Editing a minibinder against the PhiH1 repressor-like protein

The target is the PhiH1 repressor-like protein from Halobacteria.

Target sequence: MSTAEPIMDADDMRDADWAILEVLREGRANAPLIAEQAGYSAQYVRERLGRLKQDDIVEPLGHGMYAINPEEIPNREDGDA

Starting binder sequence: SYNVYEEVKFYPDPEDGVMDVVSYFLLRGETGEEEVRRQIRELSRYSGLSEAKVRRLYDQVRREWEQ

Co-folded model of the target and the binder:
């Protein structure tokens, strides 16, 4: 099955986006917790969470909490072994 | 190491910062009485909000978590 146009694919993903998703695989989290575990500022994490939410890669649970939507996560491309 | 209280300074609205930091401590399970008293005192210091206001925000987040 093909889609007419992907909203966000792996080439659009930044290193921080992948790090955010790794934290969220462990369970729901908010920006300060993600920042602590991923090593990015919470301000940058909030910006990236907003972008990931727009493409349904993460789902807001309310009160700044997020969970992943695993069916929307792009396949990770070259750059990691 | 990471000082989560500093994050409050970077929120445009300090009430949002306080609520996110409270949620951070709840996610980590840091909810003992002495821990909560310190959290409220430090959040008041970093946010500029009164301890009474921070306590109200803390109670709000706790109520919403228990739903």
């Amino acid at each position: 099955m093909s889609t007419a146009e992907p909203i966000m694919d792996a080439d659009d993903m930044r290193d921080a986006d992948w790090a955010i998703l790794e934290v969220l695989r462990e369970g729901r989290a908010n920006a300060p917790l993600i920042a602590e575990q991923a090593g990015y500022s919470a301000q940058y994490v909030r910006e990236r969470l907003g972008r990931l939410k727009q493409d349904d890669i993460v789902e807001p649970l309310g009160h700044g909490m997020y969970a992943i939507n695993p069916e929307e996560i792009p396949n990770r491309e070259d750059g990691d072994a | 190491s990471y000082n989560v209280y500093e994050e409050v300074k970077f929120y445009p609205d300090p009430e949002d910062g306080v609520m996110d930091v409270v949620s951070y401590f709840l996610l980590r399970g840091e909810t003992g009485e002495e821990e909560v008293r310190r959290q409220i005192r430090e959040l008041s210091r970093y946010s500029g909000l009164s301890e009474a206001k921070v306590r109200r925000l803390y109670d709000q987040v706790r109520r919403e978590w228990e739903q």

All structures and outcomes are computed, not measured, with edits judged by how a structure predictor scores the interface.

The first variant changes the binder from Y to L at position 11 and Y to Q at position 24. Y11, in a loop, hydrogen-bonds to target R46; Y24, in helix 2, lies against target P32, L33 and E36 and hydrogen-bonds to E36. The variant ranks far below the start, which remains the running best. It cannot be placed reliably on the target, perhaps because two aromatic surfaces disappear together.

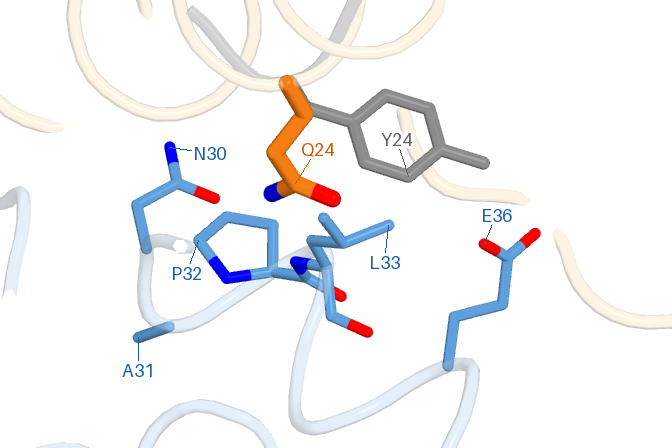
Y to Q at position 24, overlaid on the earlier pose, with the old side chain gray, the new orange, and target residues including P32, L33 and E36 blue. In every panel, a dashed line is a polar contact in that particular model; some don't hold up in repeat predictions, and the text doesn't count them.

Next come F to L at position 10, in helix 1, and S to A at position 23, in helix 2. F10 grazes target Q43 and R46, and S23 grazes target N30 and H63. Computed binding goes down. L10 has no lasting contact and A23 only brushes N30, suggesting that even marginal contacts contribute.

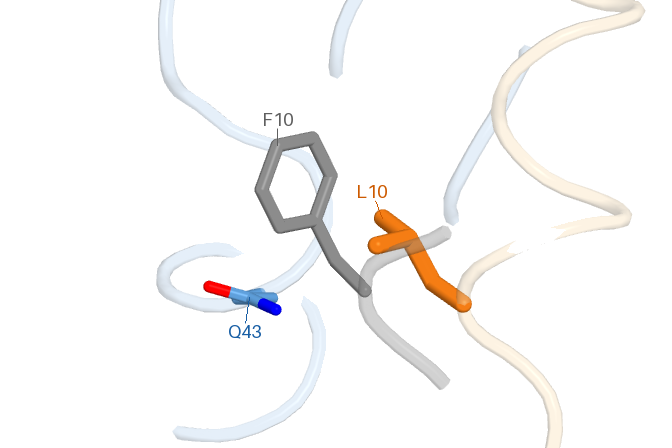
F to L at position 10, beside target Q43.

Another variant makes Y to F at position 2 and R to K at position 28. The binder's loop residue Y2 rests on target A35 and E36 and hydrogen-bonds to the P32 backbone, while its R28, in helix 2, forms a salt bridge with E36. The modelled interface improves, making this the running best. F2 sits against P32, A35 and E36; K28 keeps the bridge and adds contact with target L33. The tyrosine hydroxyl appears dispensable and the added packing may help, though neither edit can be credited alone.

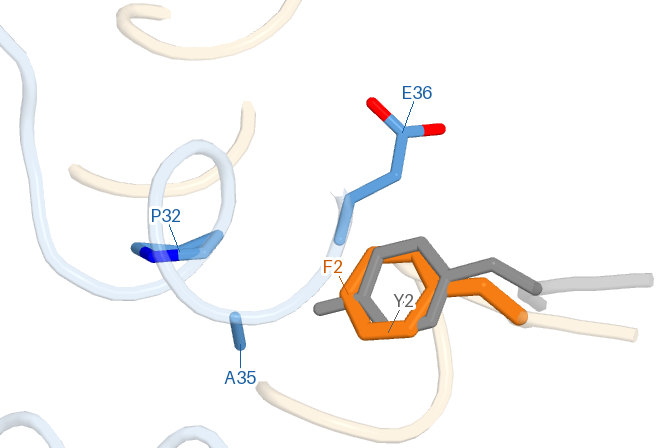
Y to F at position 2, with target P32, A35 and E36.

F to L at position 10 is now paired with D to W at position 20. F10 skims target Q43 and R46, and D20, in helix 2, makes a backbone hydrogen bond to target N30. The pair is predicted to impair binding severely. No dependable arrangement emerges; tryptophan may be too bulky where the backbone approaches the target so closely.

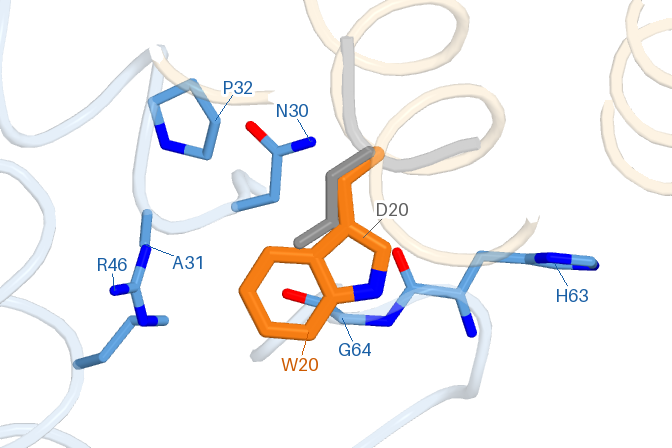
D to W at position 20, near target N30, P32 and H63.

The next edits are F to W at position 2 and L to D at position 27. F2 contacts target P32, A35 and E36, while L27, in helix 2, nestles against target R28, A29, L33 and M65. Computed binding drops sharply. The binder's placement becomes uncertain, plausibly because burying a carboxylate against L33 and M65 is costly.

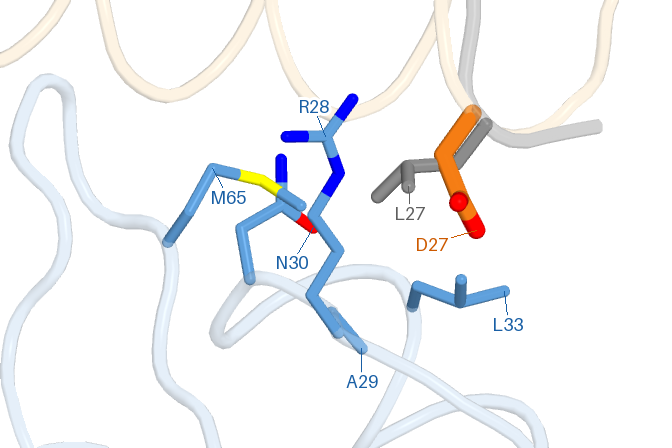
L to D at position 27, with target R28, A29, L33 and M65.

At the same sites, F to I at position 2 and L to F at position 27 replace the ring beside target A35 and the leucine beside target L33 and M65. This variant is far inferior by the score. It has no convincing bound position although both residues remain hydrophobic, so shape probably matters too.

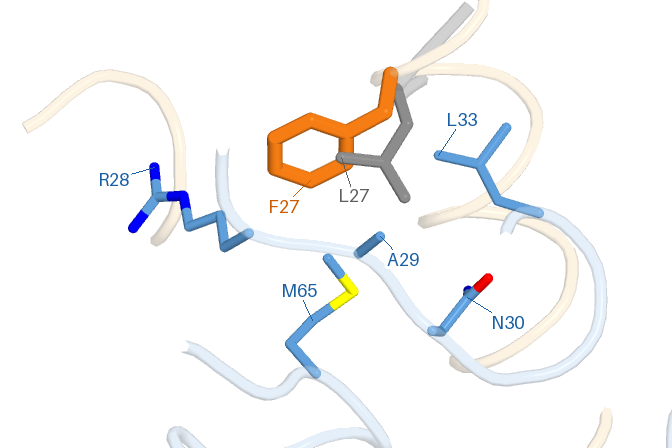
L to F at position 27, beside target L33 and M65.

E to W at position 7 then accompanies L to D at position 27. E7, in helix 1, leans on target A42, and L27 covers the patch around target L33 and M65. The modelled interface deteriorates badly, leaving no trustworthy contacts. Aspartate at 27 is again a suspect, though the large tryptophan could contribute.

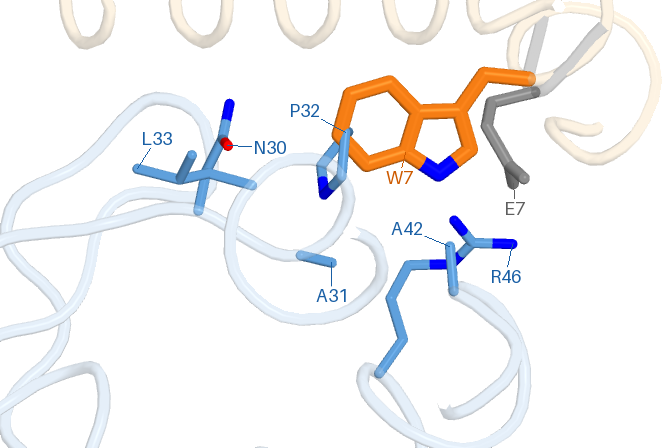
E to W at position 7, overlaid on the earlier pose, near target P32, A42 and R46.

F to L at position 2 and L to Y at position 27 alter the contacts with target P32, A35 and E36 and with the L33 and M65 patch. The result ranks much lower. Its docking is unresolved; as with phenylalanine, a ring at 27 may fit poorly, but position 2 changes in both cases.

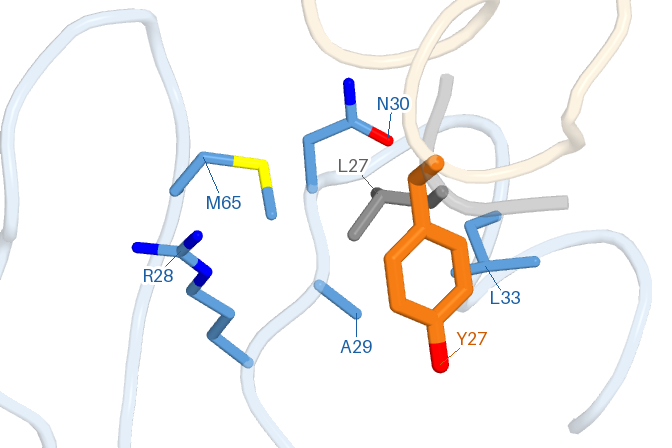
L to Y at position 27, with target A29, L33 and M65.

Y to F at position 24 and K to N at position 28 change two partners of target E36, one hydrogen-bonded and the other salt-bridged. Computed binding falls steeply. The complex is no longer well defined. The edits remove a hydroxyl and a positive charge, which suggests that engaging E36 is important.

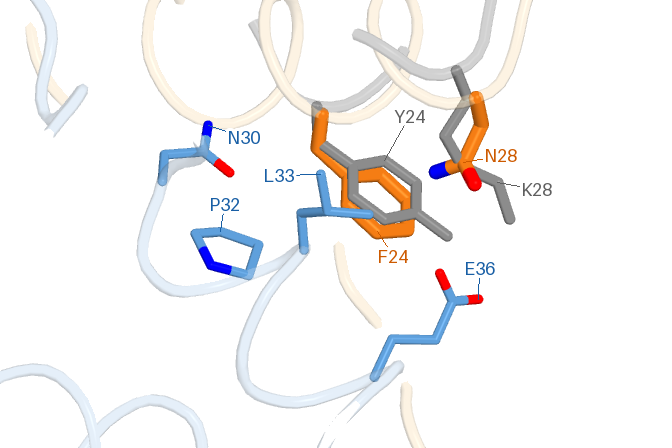
Y to F at position 24 and K to N at position 28, with target L33 and E36.

The following variant carries E to D at position 7 and Y to K at position 24. E7 touches target A42, and Y24 spans target P32, L33 and E36. By the score it is greatly inferior, and no reliable placement is found. Lysine could in principle pair with E36, but probably cannot replace the ring's broad packing surface.

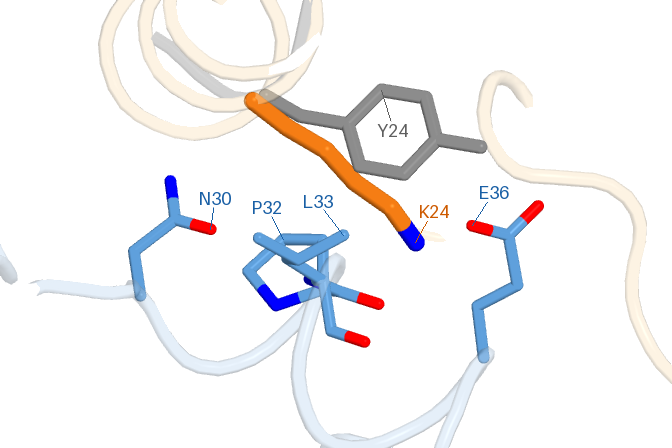
Y to K at position 24, overlaid on the earlier pose, with target P32, L33 and E36.

Y to W at position 11 comes with K to A at position 28. Y11 lies along target R46 and hydrogen-bonds to it, while K28 reaches target L33 and E36. These edits are predicted to impair binding heavily. The new contacts cannot be read with confidence, but alanine cannot form the salt bridge and tryptophan lacks tyrosine's hydroxyl, so either could be responsible.

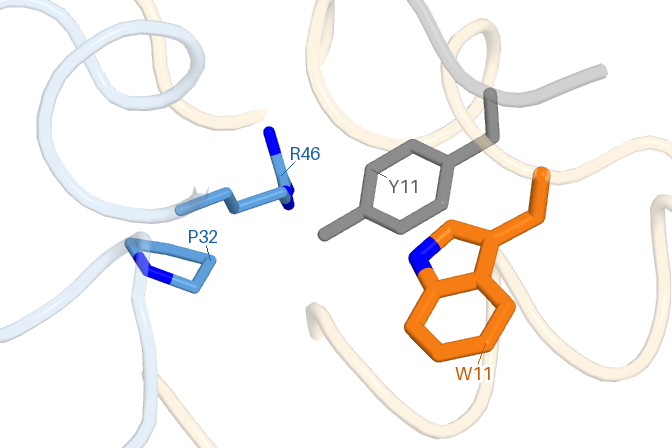
Y to W at position 11, near target P32 and R46.

F to Q at position 10 and Y to D at position 11 replace neighbors that meet target R46, F10 faintly and Y11 closely. The variant ranks lower. Q10 just brushes target Q43, and D11 makes no stable contact. A negative charge near the arginine apparently does not substitute for tyrosine's reach and packing.

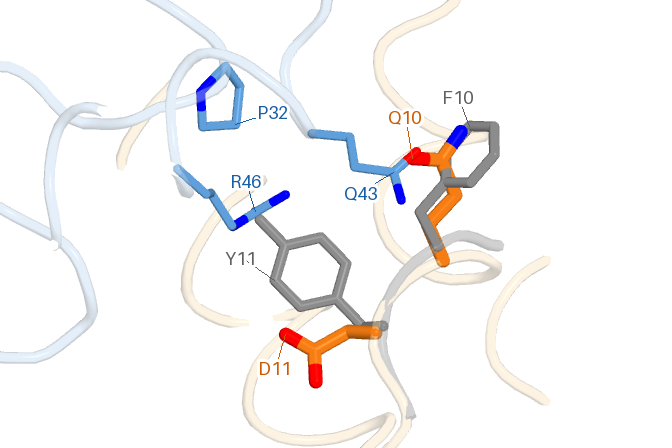
F to Q at position 10 and Y to D at position 11, with target Q43 and R46.

Next are D to L at position 20 and S to H at position 23. D20 bonds through its backbone to target N30, and S23 lightly touches target N30 and H63. The modelled interface deteriorates. L20 keeps the backbone bond, L20 and binder E7 gain contact with target P32, and H23 meets H63. However, binder F2 loses its packing with target A35, Y11 its packing with R46, and E64 its hydrogen bond to H63. Local gains may come at the price of shifting the binder.

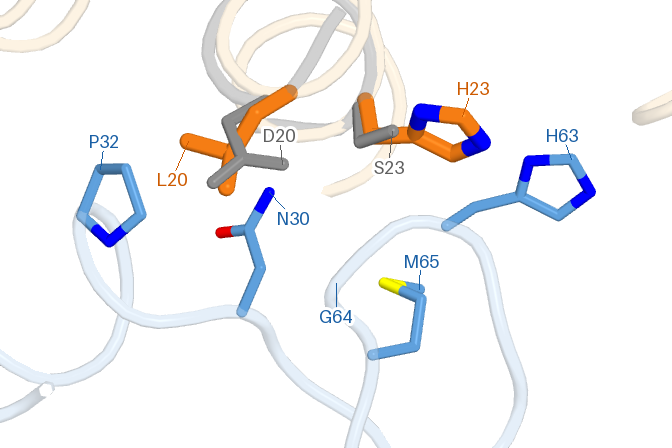
D to L at position 20 and S to H at position 23, with target N30, P32 and H63.

Y to V at position 11 and K to W at position 28 replace the binder's links to target R46 and to target L33 and E36. Computed binding goes far down, with no clear docking. Since the variant with D11 loses the tyrosine at less cost, the missing salt bridge or added bulk at 28 probably contributes.

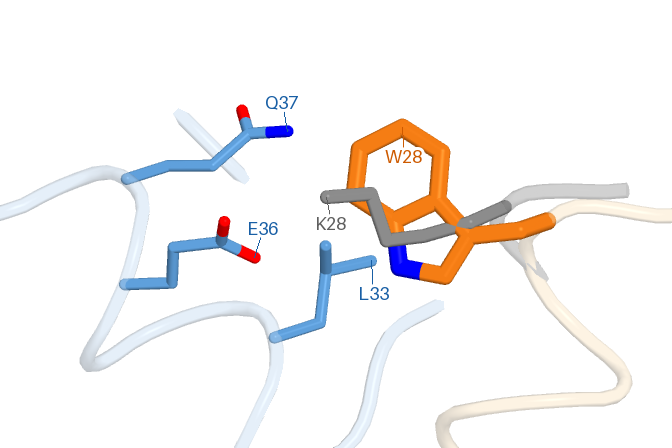
K to W at position 28, beside target L33, E36 and Q37.

D to S at position 20 is combined with K to E at position 28, changing the backbone partner of target N30 and the salt-bridge partner of target E36. The combination ranks far lower. Its bound geometry is uncertain, but repulsion between binder E28 and target E36 is a likely cause.

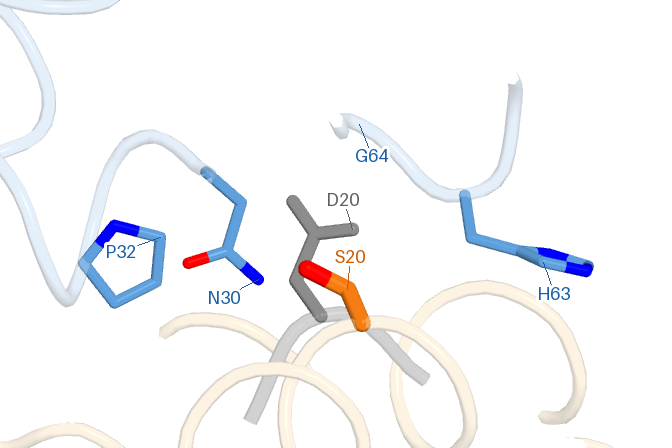
D to S at position 20, near target N30, P32 and H63.

Another variant has S to D at position 23 and L to M at position 27. S23 skims target N30 and H63, and L27 sits against the patch containing target L33 and M65. The modelled interface deteriorates greatly. There are no dependable contacts to explain this, so the new charge and the more flexible methionine both remain suspects.

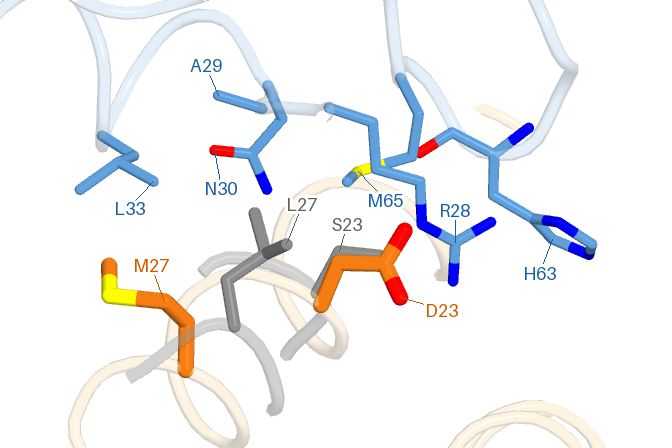
S to D at position 23 and L to M at position 27, with target N30, L33, H63 and M65.

E to V at position 7 and S to M at position 23 replace a glutamate against target A42 and a serine at the edge of target N30 and H63. Computed binding goes up, and both edits join the running best. V7 retains the A42 contact and M23 reaches target M65, although binder F2 loses touch with target P32. Nonpolar side chains plausibly suit these nonpolar partners better.

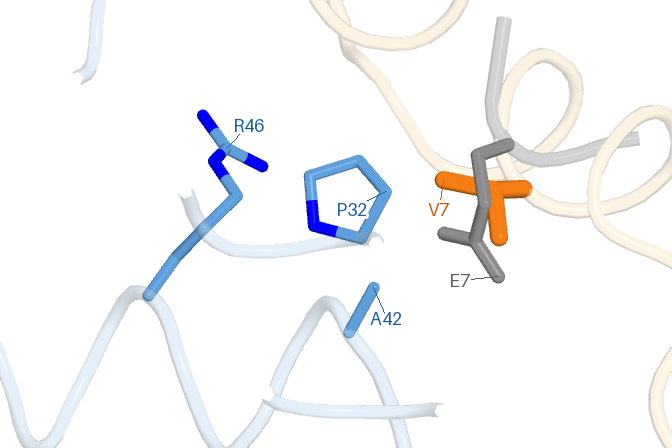
E to V at position 7, with target P32, A42 and R46.

F to T at position 10 is then made with V to T at position 54. F10 only grazes target Q43 and R46, and V54, in helix 4, has no consistent target contact. The variant is superior by the score and becomes the running best. T10 hydrogen-bonds to R46 through both backbone and side chain, binder V7 gains contact with target P32, and T54 still has no steady partner. The new bonds are the likelier explanation, though the edits are not tested separately.

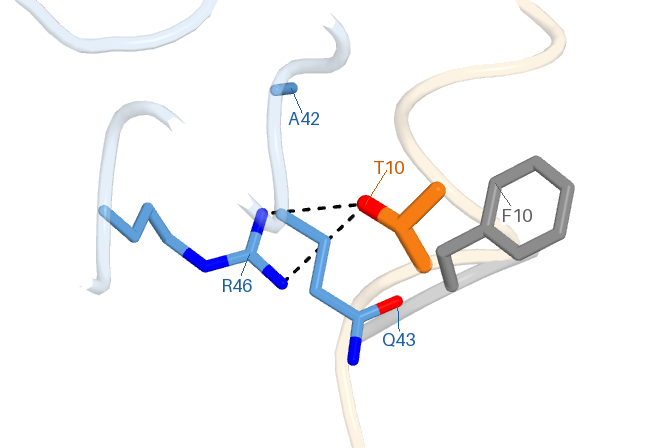
F to T at position 10, with target A42, Q43 and R46.

Y to R at position 24 and L to T at position 27 replace the ring over target P32, L33 and E36 and the leucine against target L33 and M65. Predicted binding is strongly impaired, so neither edit is kept. The binder finds no assured position, probably because these polar side chains cover the hydrophobic surface poorly.

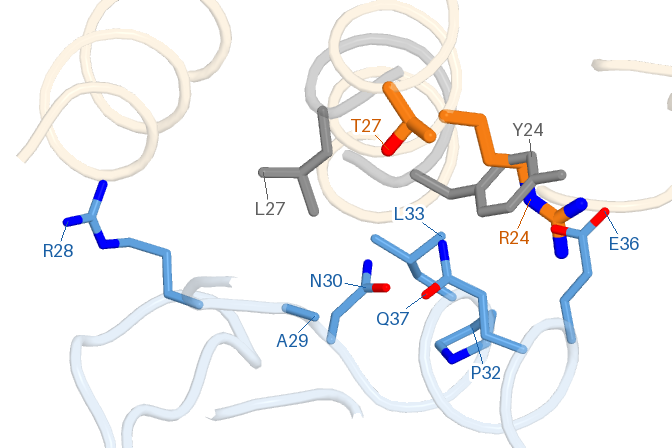
Y to R at position 24 and L to T at position 27, with target P32, L33 and E36.

The best design overall carries F2, V7, T10, M23, K28 and T54. It ranks far above the start, and its interface is predicted with confidence.

Final binder sequence: SFNVYEVVKTYPDPEDGVMDVVMYFLLKGETGEEEVRRQIRELSRYSGLSEAKTRRLYDQVRREWEQ

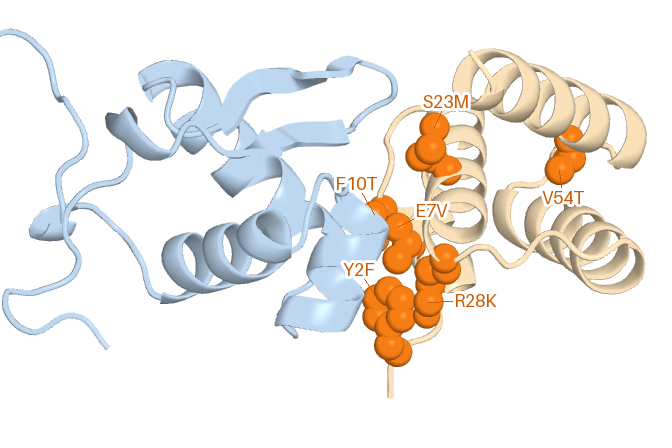
The final complex, with the target pale blue, the binder pale orange and side chains that differ from the start as orange spheres.

The predictions favor a binder whose helix 2 covers target P32, L33 and M65 while engaging E36. That means tyrosine at 24 for packing and a hydrogen bond, leucine at 27, and a long positive side chain at 28. Every variant that replaces Y24 or L27, or removes the positive charge at 28, ranks far lower, although each also carries a second edit.

Around this core, the predictions favor nonpolar contacts: binder F2 on target A35 and E36, V7 on P32 and A42, and M23 on H63 and M65. Target R46 is best served by a small hydrogen-bonding residue at 10 and tyrosine at 11. Binder D20 keeps its backbone bond to target N30. In helix 4, binder E64 meets target H63 and binder W65 meets target R28 and M65, but neither position is varied.

The results argue against rings or polar groups at binder position 27, a negative charge facing target E36, and extra bulk at binder position 20. They also caution against edits that add local contacts while loosening several others across the interface.